# Swapping residues in an antibody against the chi subunit of DNA polymerase III

The target is the chi subunit of DNA polymerase III from Pseudomonadota: MTEIDFYSGGGDRLHTACRLVATAVRKGFKVMIYAPDMATVEQIDKLLWTFSATDFIPHCQTDDKLAEFTPVTLSDSGRNPPHDDVLLNLGPENPPFFSRFRRLIEIAGNTDEDTQAARKRYRFYQDRGYEIRHHRLGAV

The starting antibody Fv, with heavy (HC) and light (LC) chains each numbered sequentially: VH: QVQLVQSGAEVKKPGASVKVSCKASGYTFTLFLIHWVRQAPGQGLEWMGYIFPGSGSLKYNEKFRGKATMTSDTSASTAYMELSSLRSDDTAVYYCARSTKFLPALDYWGQGTTVTVSS VL: DIVMTQSPSTLSASVGDRVTITCKASQDIYPFVAWYQQKPGKAPKLLISDATNLVSGVPSRFSGSGSGTEFTLTISSLQPDDFATYFCQQFNDGRVTFGQGTKLEIK

Predicted structure:
């Protein structure tokens, strides 16, 4: 059953995603980042290249031939995932395919819109009996 | 470790104002809400509102709109709550407390500030 | 606004008893309910967040349950340290409401 890690208190959603991806890759996980909307895919792609002067994170689109060998992939559809390791959701709704993955990373963000959408996702997972670990970033 | 330390007890006359401070430490002040909660003697907890120091956005319980003013100083990691036009029924303990914006469960509380309004 | 009705207002019990405190919301707020313990002269302490999640360091004899409009806090075997006042709290649409409180007294 997919393990769900829900993060809050980390600032904006996209910068939080970059930090969590960097941590996951350092721990040897492969991450598929999902966003159903191309503007978000483009934003996270640019941030992954520029996030840290010293933390270069190799990534490609999920449909790239090198996807199976790349620690981070970007997907706007969720079709043909290169692995079943970690899914990171940047969409406003739960990814319909999330249960194919061992782990799901969810990020609440800090805007009213982001947090309201995140509460709907949190309720969706909890209503279906998933175990959710809630992490409060920015604490000591 | 997360701490919220409030200013000391206040004794005021009716019609005066009071400003209570809440100094935060051990976490990133701008990423969490600061709530204010009132407890009159022998009574339950009453939510007054919150401030989000990261953006300055505010939410008031309508009962306290115009009565309470919540502000923050991000350079000092301190939230403030000011009560105006004090009446004897404003006598209470006033708490600050922290939550995430996502889940407003109040995980850390200040020690409380007793405000006494006597005629 | 959401109204939280907490019952009972006072509960007398003995060490070792199983006690249950109930909060009823005026509309469906699941899972956005928290429970607090308050001892005289002290700030409240968070026990349970999002209806069922026990806060780190809180004894396992405390549990939360519920769905829809009805939520419970259960203490499975009452200890001397548990005599206190308990509050439920809801969150909806940016606003917080507390229940009236339940004073748990030694019998």

Nothing here is measured: every structure and every effect on binding is a prediction.

## Round 1: HC F102S and LC F32Y

HC F102 nestles among the target's F6, S8, A108, A118, R119, Y122 and H134, while LC F32 leans on target R119. With both swapped, predicted affinity is much lower.

The variant cannot be placed reliably on the target. Serine probably leaves a largely hydrophobic pocket empty, though the tyrosine may share the blame.

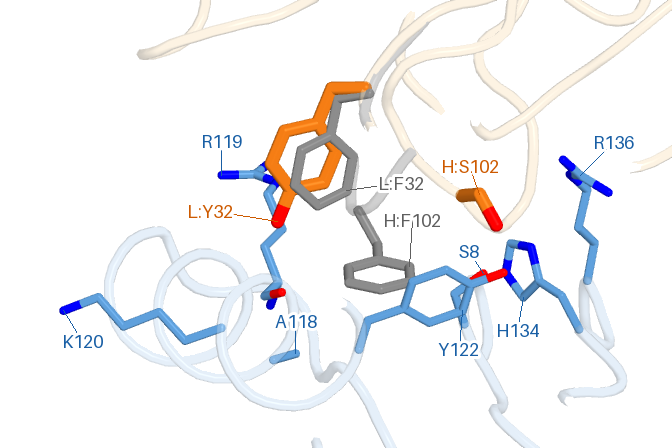
HC F102S and LC F32Y are overlaid on the earlier pose near target R119 and Y122, with old side chains gray, new ones orange and target residues blue. These views use one predicted model apiece and draw its polar contacts as dashes; the text goes by what most predictions agree on, which may be fewer bonds.

## Round 2: HC F102N and LC Y30R

The same phenylalanine becomes asparagine, and arginine replaces LC Y30, whose backbone hydrogen-bonds to target R123. Predicted affinity again ends up far lower.

No dependable binding mode emerges. A polar amide is likely a poor substitute for the ring, and the arginine could also repel target R123.

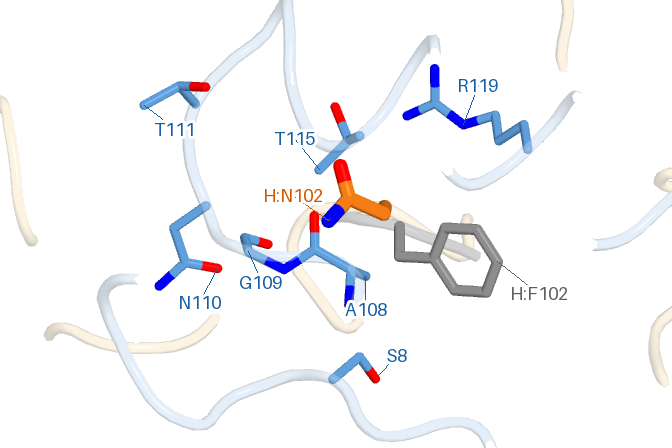
HC F102N is superimposed on the earlier pose beside target S8, A108 and R119.

## Round 3: HC T28E and LC Y30D

HC T28 and LC Y30 hydrogen-bond through their backbones to target G138 and R123, respectively. Making both acidic leaves predicted affinity about the same, and neither swap is kept.

Both bonds survive, presumably because they depend little on the side chain.

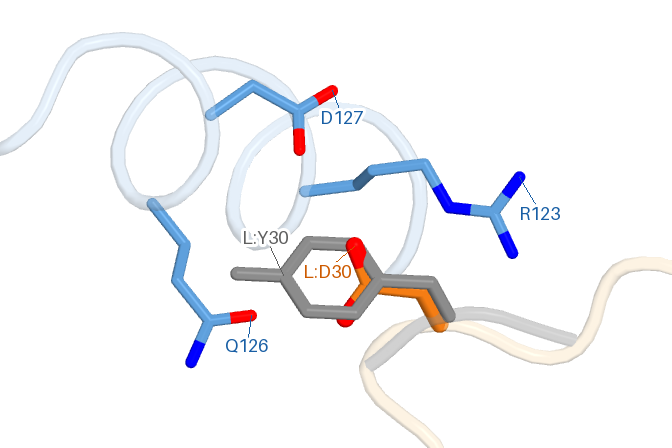
LC Y30D is shown with target R123, Q126 and D127.

## Round 4: LC G94D

LC G94, in CDR-L3, has no lasting contact with the target. Aspartate here gives higher predicted affinity and joins the working design.

It makes no lasting contact either, so the contacts do not explain the gain. Longer-range attraction to the target's arginines is one possibility.

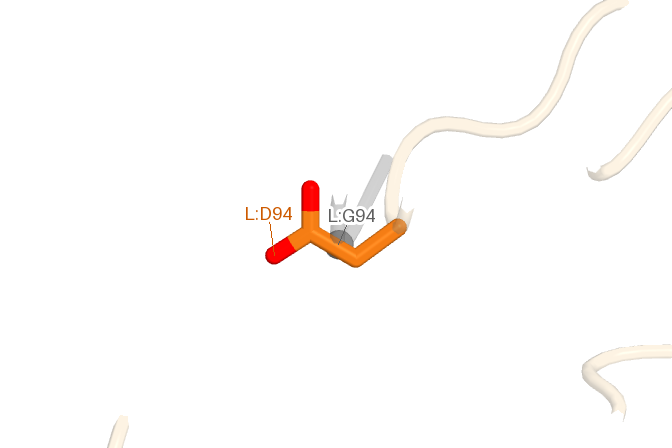
LC G94D appears with no target residue close enough to draw.

## Round 5: LC F32E and LC D50K

LC F32 rests against target R119, and LC D50 both touches and hydrogen-bonds to target Y122. Predicted affinity is much lower for this pair.

The variant's position on the target is uncertain. Losing an aromatic surface could be responsible, as could bringing lysine toward an arginine-bearing helix.

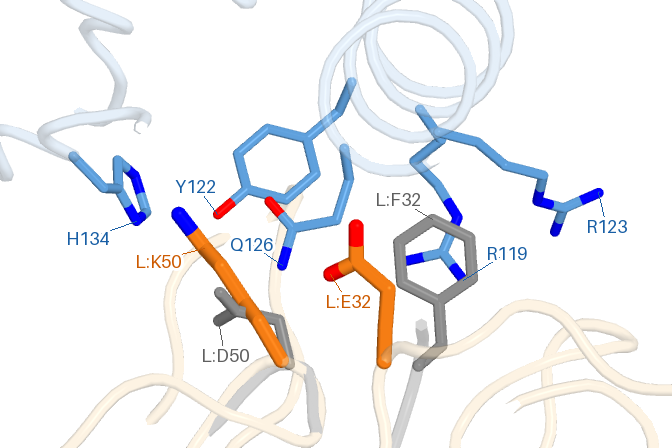
LC F32E and LC D50K are laid over the earlier pose near target R119, Y122 and R123.

## Round 6: HC L103Y and LC N92S

In the working design, HC L103 lies against target Y122 and H134, and the backbone of LC N92 bonds to target R119. The swaps barely move predicted affinity and are left behind.

The tyrosine only grazes target H134 and R136, and the serine has no stable partner. Small shifts may compensate: HC K101 gains contact with target T111, and LC D50 trades packing against target Y122 for a hydrogen bond to H134.

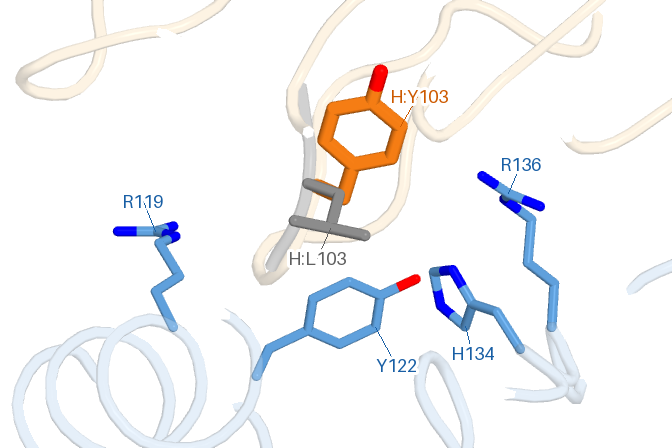
HC L103Y is drawn with target Y122, H134 and R136.

## Round 7: HC A105F and LC D50L

HC A105, in CDR-H3, has no regular target partner, while LC D50 sits against target Y122 and hydrogen-bonds to it. Predicted affinity comes out higher, and both swaps carry forward.

The leucine covers target Y122 without the hydrogen bond, and the phenylalanine brushes target R136. HC F32 and HC F52 now reach target A139 and N110, respectively, although HC R98 comes near the like-charged target R136. Added nonpolar contact plausibly helps, but neither swap can be credited alone.

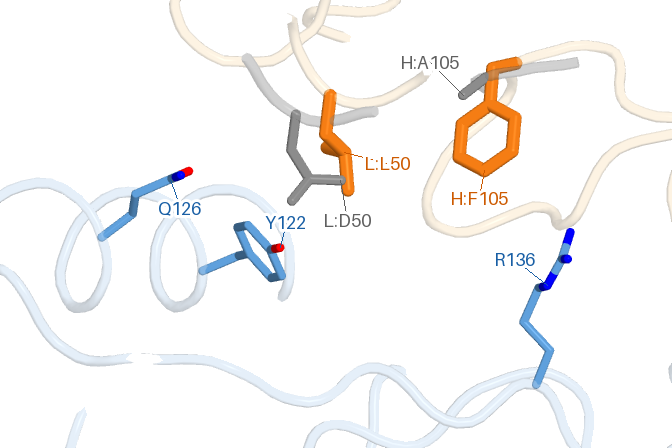
LC D50L and HC A105F appear alongside target Y122, Q126 and R136.

## Round 8: HC F102I and LC F32W

HC F102 still occupies its pocket, and LC F32 now spans target R119, Y122 and R123. Both swaps preserve hydrophobicity, yet predicted affinity is far lower.

The resulting complex is too uncertain to assign contacts. Shape may matter, since isoleucine is branched rather than flat and tryptophan needs extra room.

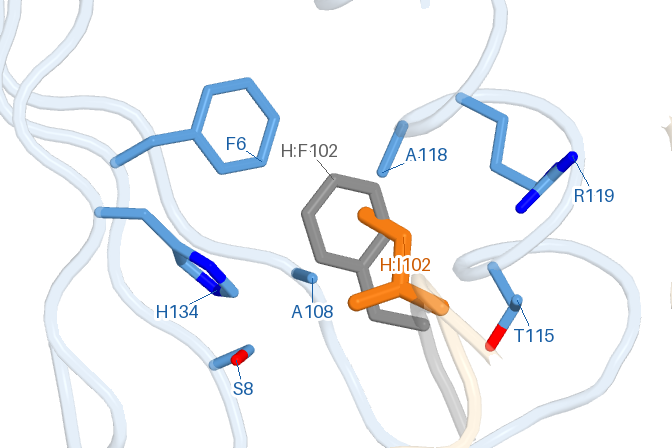
HC F102I is shown among target F6, S8, A108, A118 and H134.

## Round 9: HC F52I

HC F52, in CDR-H2, lies against target N110. Changing it to isoleucine lowers predicted affinity.

That contact disappears, as does a hydrogen bond from HC R98 to the backbone of target A139. The shorter side chain seems unable to reach the loop that the ring touches.

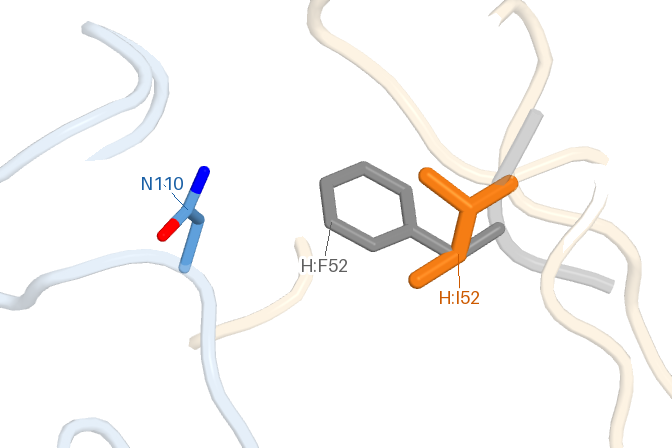
HC F52I is pictured with target N110.

## Round 10: HC R98I and HC K101T

HC R98 bonds to the backbone of target A139, close to R136. HC K101 runs along target N110, T111 and T115, forms a salt bridge with D112 and bonds through its backbone to R119. Without these two basic residues, predicted affinity is much lower.

No trustworthy arrangement results. Losing the lysine's salt bridge is a likely cause, though the two effects cannot be separated.

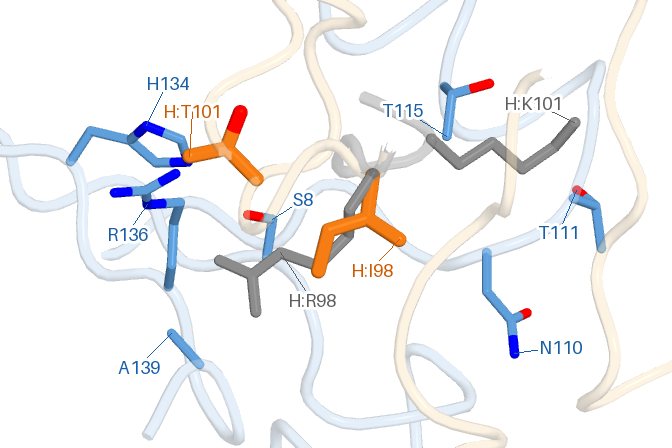
HC K101T and HC R98I are overlaid on the earlier pose near target N110, T115, R136 and A139.

## Round 11: HC F52E and HC R98T

These swaps replace the ring beside target N110 and the arginine bonded to target A139. The result is lower predicted affinity.

The glutamate sits near the similarly negative target D112, and the threonine only skims target R136. HC F32 shifts from target A139 to R136, and HC K101 loses target N110. New repulsion and lost contacts may outweigh any relief from removing a positive charge near target R136.

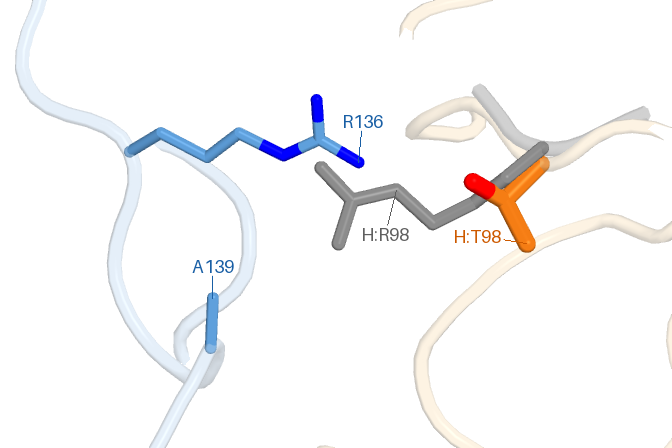
HC R98T is shown with target R136 and A139.

## Round 12: HC L31S and LC F32W

HC L31 touches target G9, while LC F32 lies across target R119, Y122 and R123. Together, the swaps send predicted affinity far lower.

The serine still touches target G9, but the tryptophan retains only Y122. This points toward the larger ring fitting poorly against the target's arginines, although it is never tested alone.

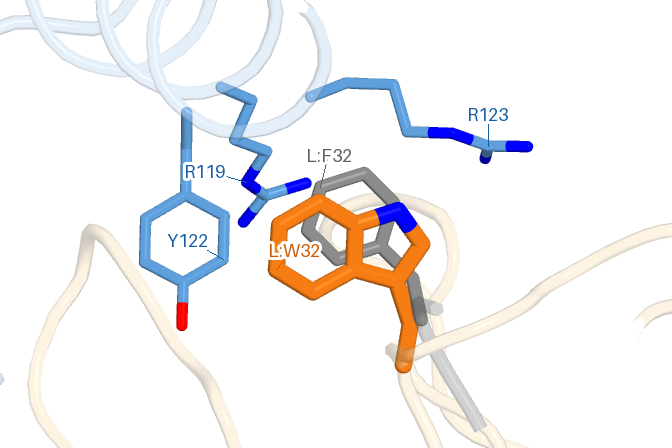
LC F32W appears beside target R119, Y122 and R123.

## Round 13: HC P104R

HC P104, in CDR-H3, makes only glancing contact with target R119. With arginine in its place, predicted affinity is much lower.

The arginine forms a salt bridge with target D112, and LC D94 gains one with target R119. However, the new positive charge also sits near R119, and contacts with target G138, N110 and A139 are lost. Repulsion and the loss of proline's rigidity probably cost more than the bridges return.

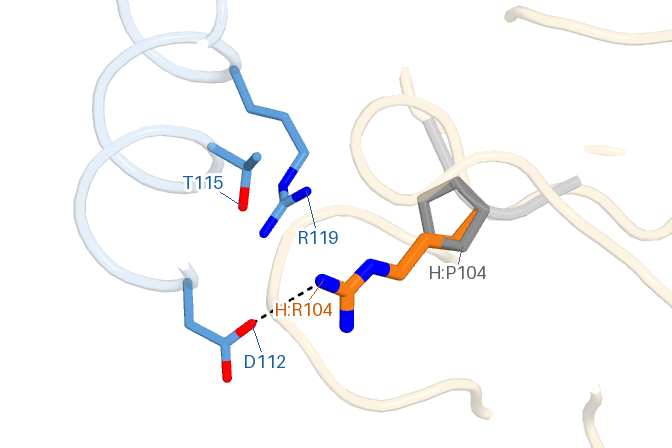
HC P104R is drawn with target D112, T115 and R119.

## Round 14: HC L31N and LC V55E

HC L31 rests on target G9, and LC V55, in CDR-L2, has no consistent target contact. This pair has higher predicted affinity and enters the working design.

The asparagine stays against target G9 and hydrogen-bonds to its backbone, while the glutamate forms a salt bridge with target R136. HC R98 no longer crowds that arginine, HC G26 bonds to the backbone of target V140, and HC F32 moves from target G138 and A139 to G9. Either new polar pairing, or both, could account for the gain.

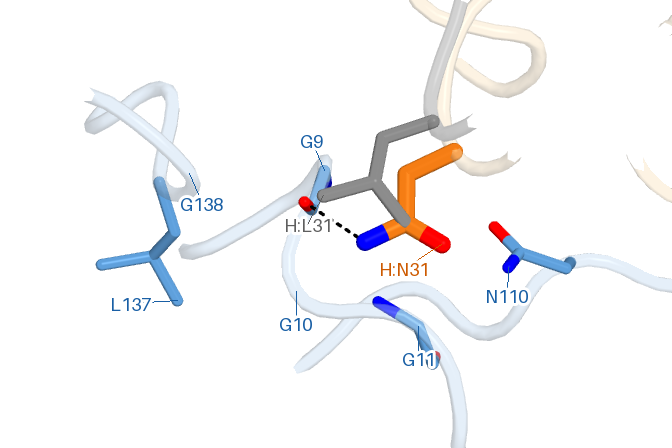
HC L31N is shown near target G9, G10 and G11.

## Round 15: LC P31A and LC L50Y

LC P31 contacts target Y122 and Q126, and LC L50 also meets Y122. Predicted affinity is essentially unchanged, so the working design stands.

The alanine loses both contacts, but the tyrosine reaches the same target residues, suggesting that one swap offsets the other.

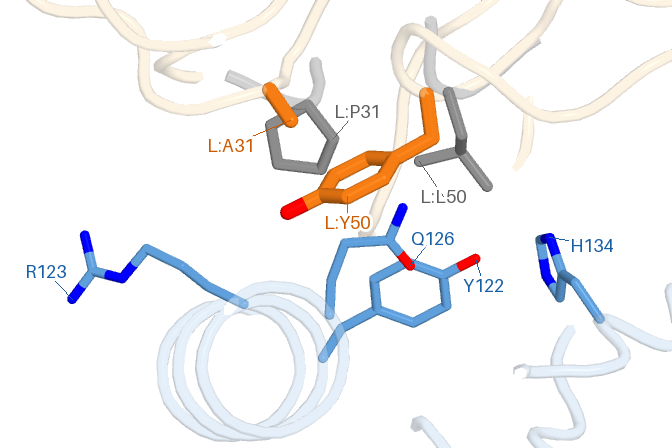
LC L50Y and LC P31A appear with target Y122, R123 and Q126.

## The final design

The best variant in the series carries HC L31N, HC A105F, LC D50L, LC V55E and LC G94D. Its predicted affinity is much higher than the starting design's, and its interface is modelled with confidence.

Its sequence is: VH: QVQLVQSGAEVKKPGASVKVSCKASGYTFTNFLIHWVRQAPGQGLEWMGYIFPGSGSLKYNEKFRGKATMTSDTSASTAYMELSSLRSDDTAVYYCARSTKFLPFLDYWGQGTTVTVSS VL: DIVMTQSPSTLSASVGDRVTITCKASQDIYPFVAWYQQKPGKAPKLLISLATNLESGVPSRFSGSGSGTEFTLTISSLQPDDFATYFCQQFNDDRVTFGQGTKLEIK

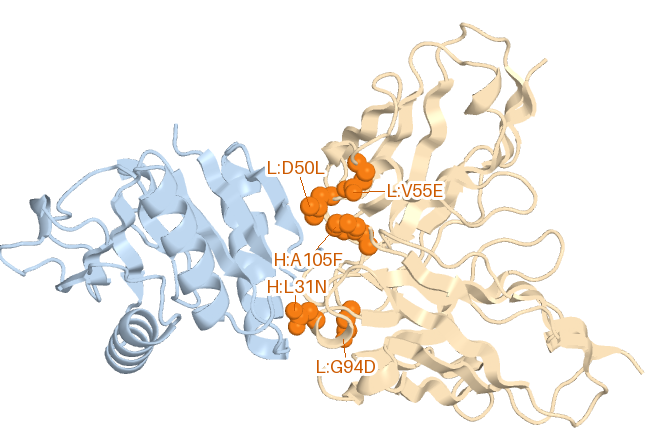
The final complex shows the target in pale blue and the binder in pale orange, with side chains that differ from the start as orange spheres.

## What this target wants

The predictions favor a CDR-H3 core with phenylalanine at HC 102, filling the pocket between the target's strands and helix, and lysine at HC 101, pairing with target D112. They also favor phenylalanine at LC 32, against target R119 and R123. The evidence for these positions comes from paired swaps, while single swaps support phenylalanine at HC 52, proline at HC 104 and aspartate at LC 94.

Around the core, the preferred design has leucine at LC 50 against target Y122, phenylalanine at HC 105 against target H134 and R136, and asparagine at HC 31 bonding to target G9. The acidic LC E55 and HC D107 both pair with target R136. HC 28 and LC 30, which bond through their backbones, tolerate acidic replacements.

The predictions argue against smaller or nonaromatic residues at HC 102, extra bulk or charge at LC 32, and new charges beside like charges such as target D112 or R119, even when a salt bridge comes with them.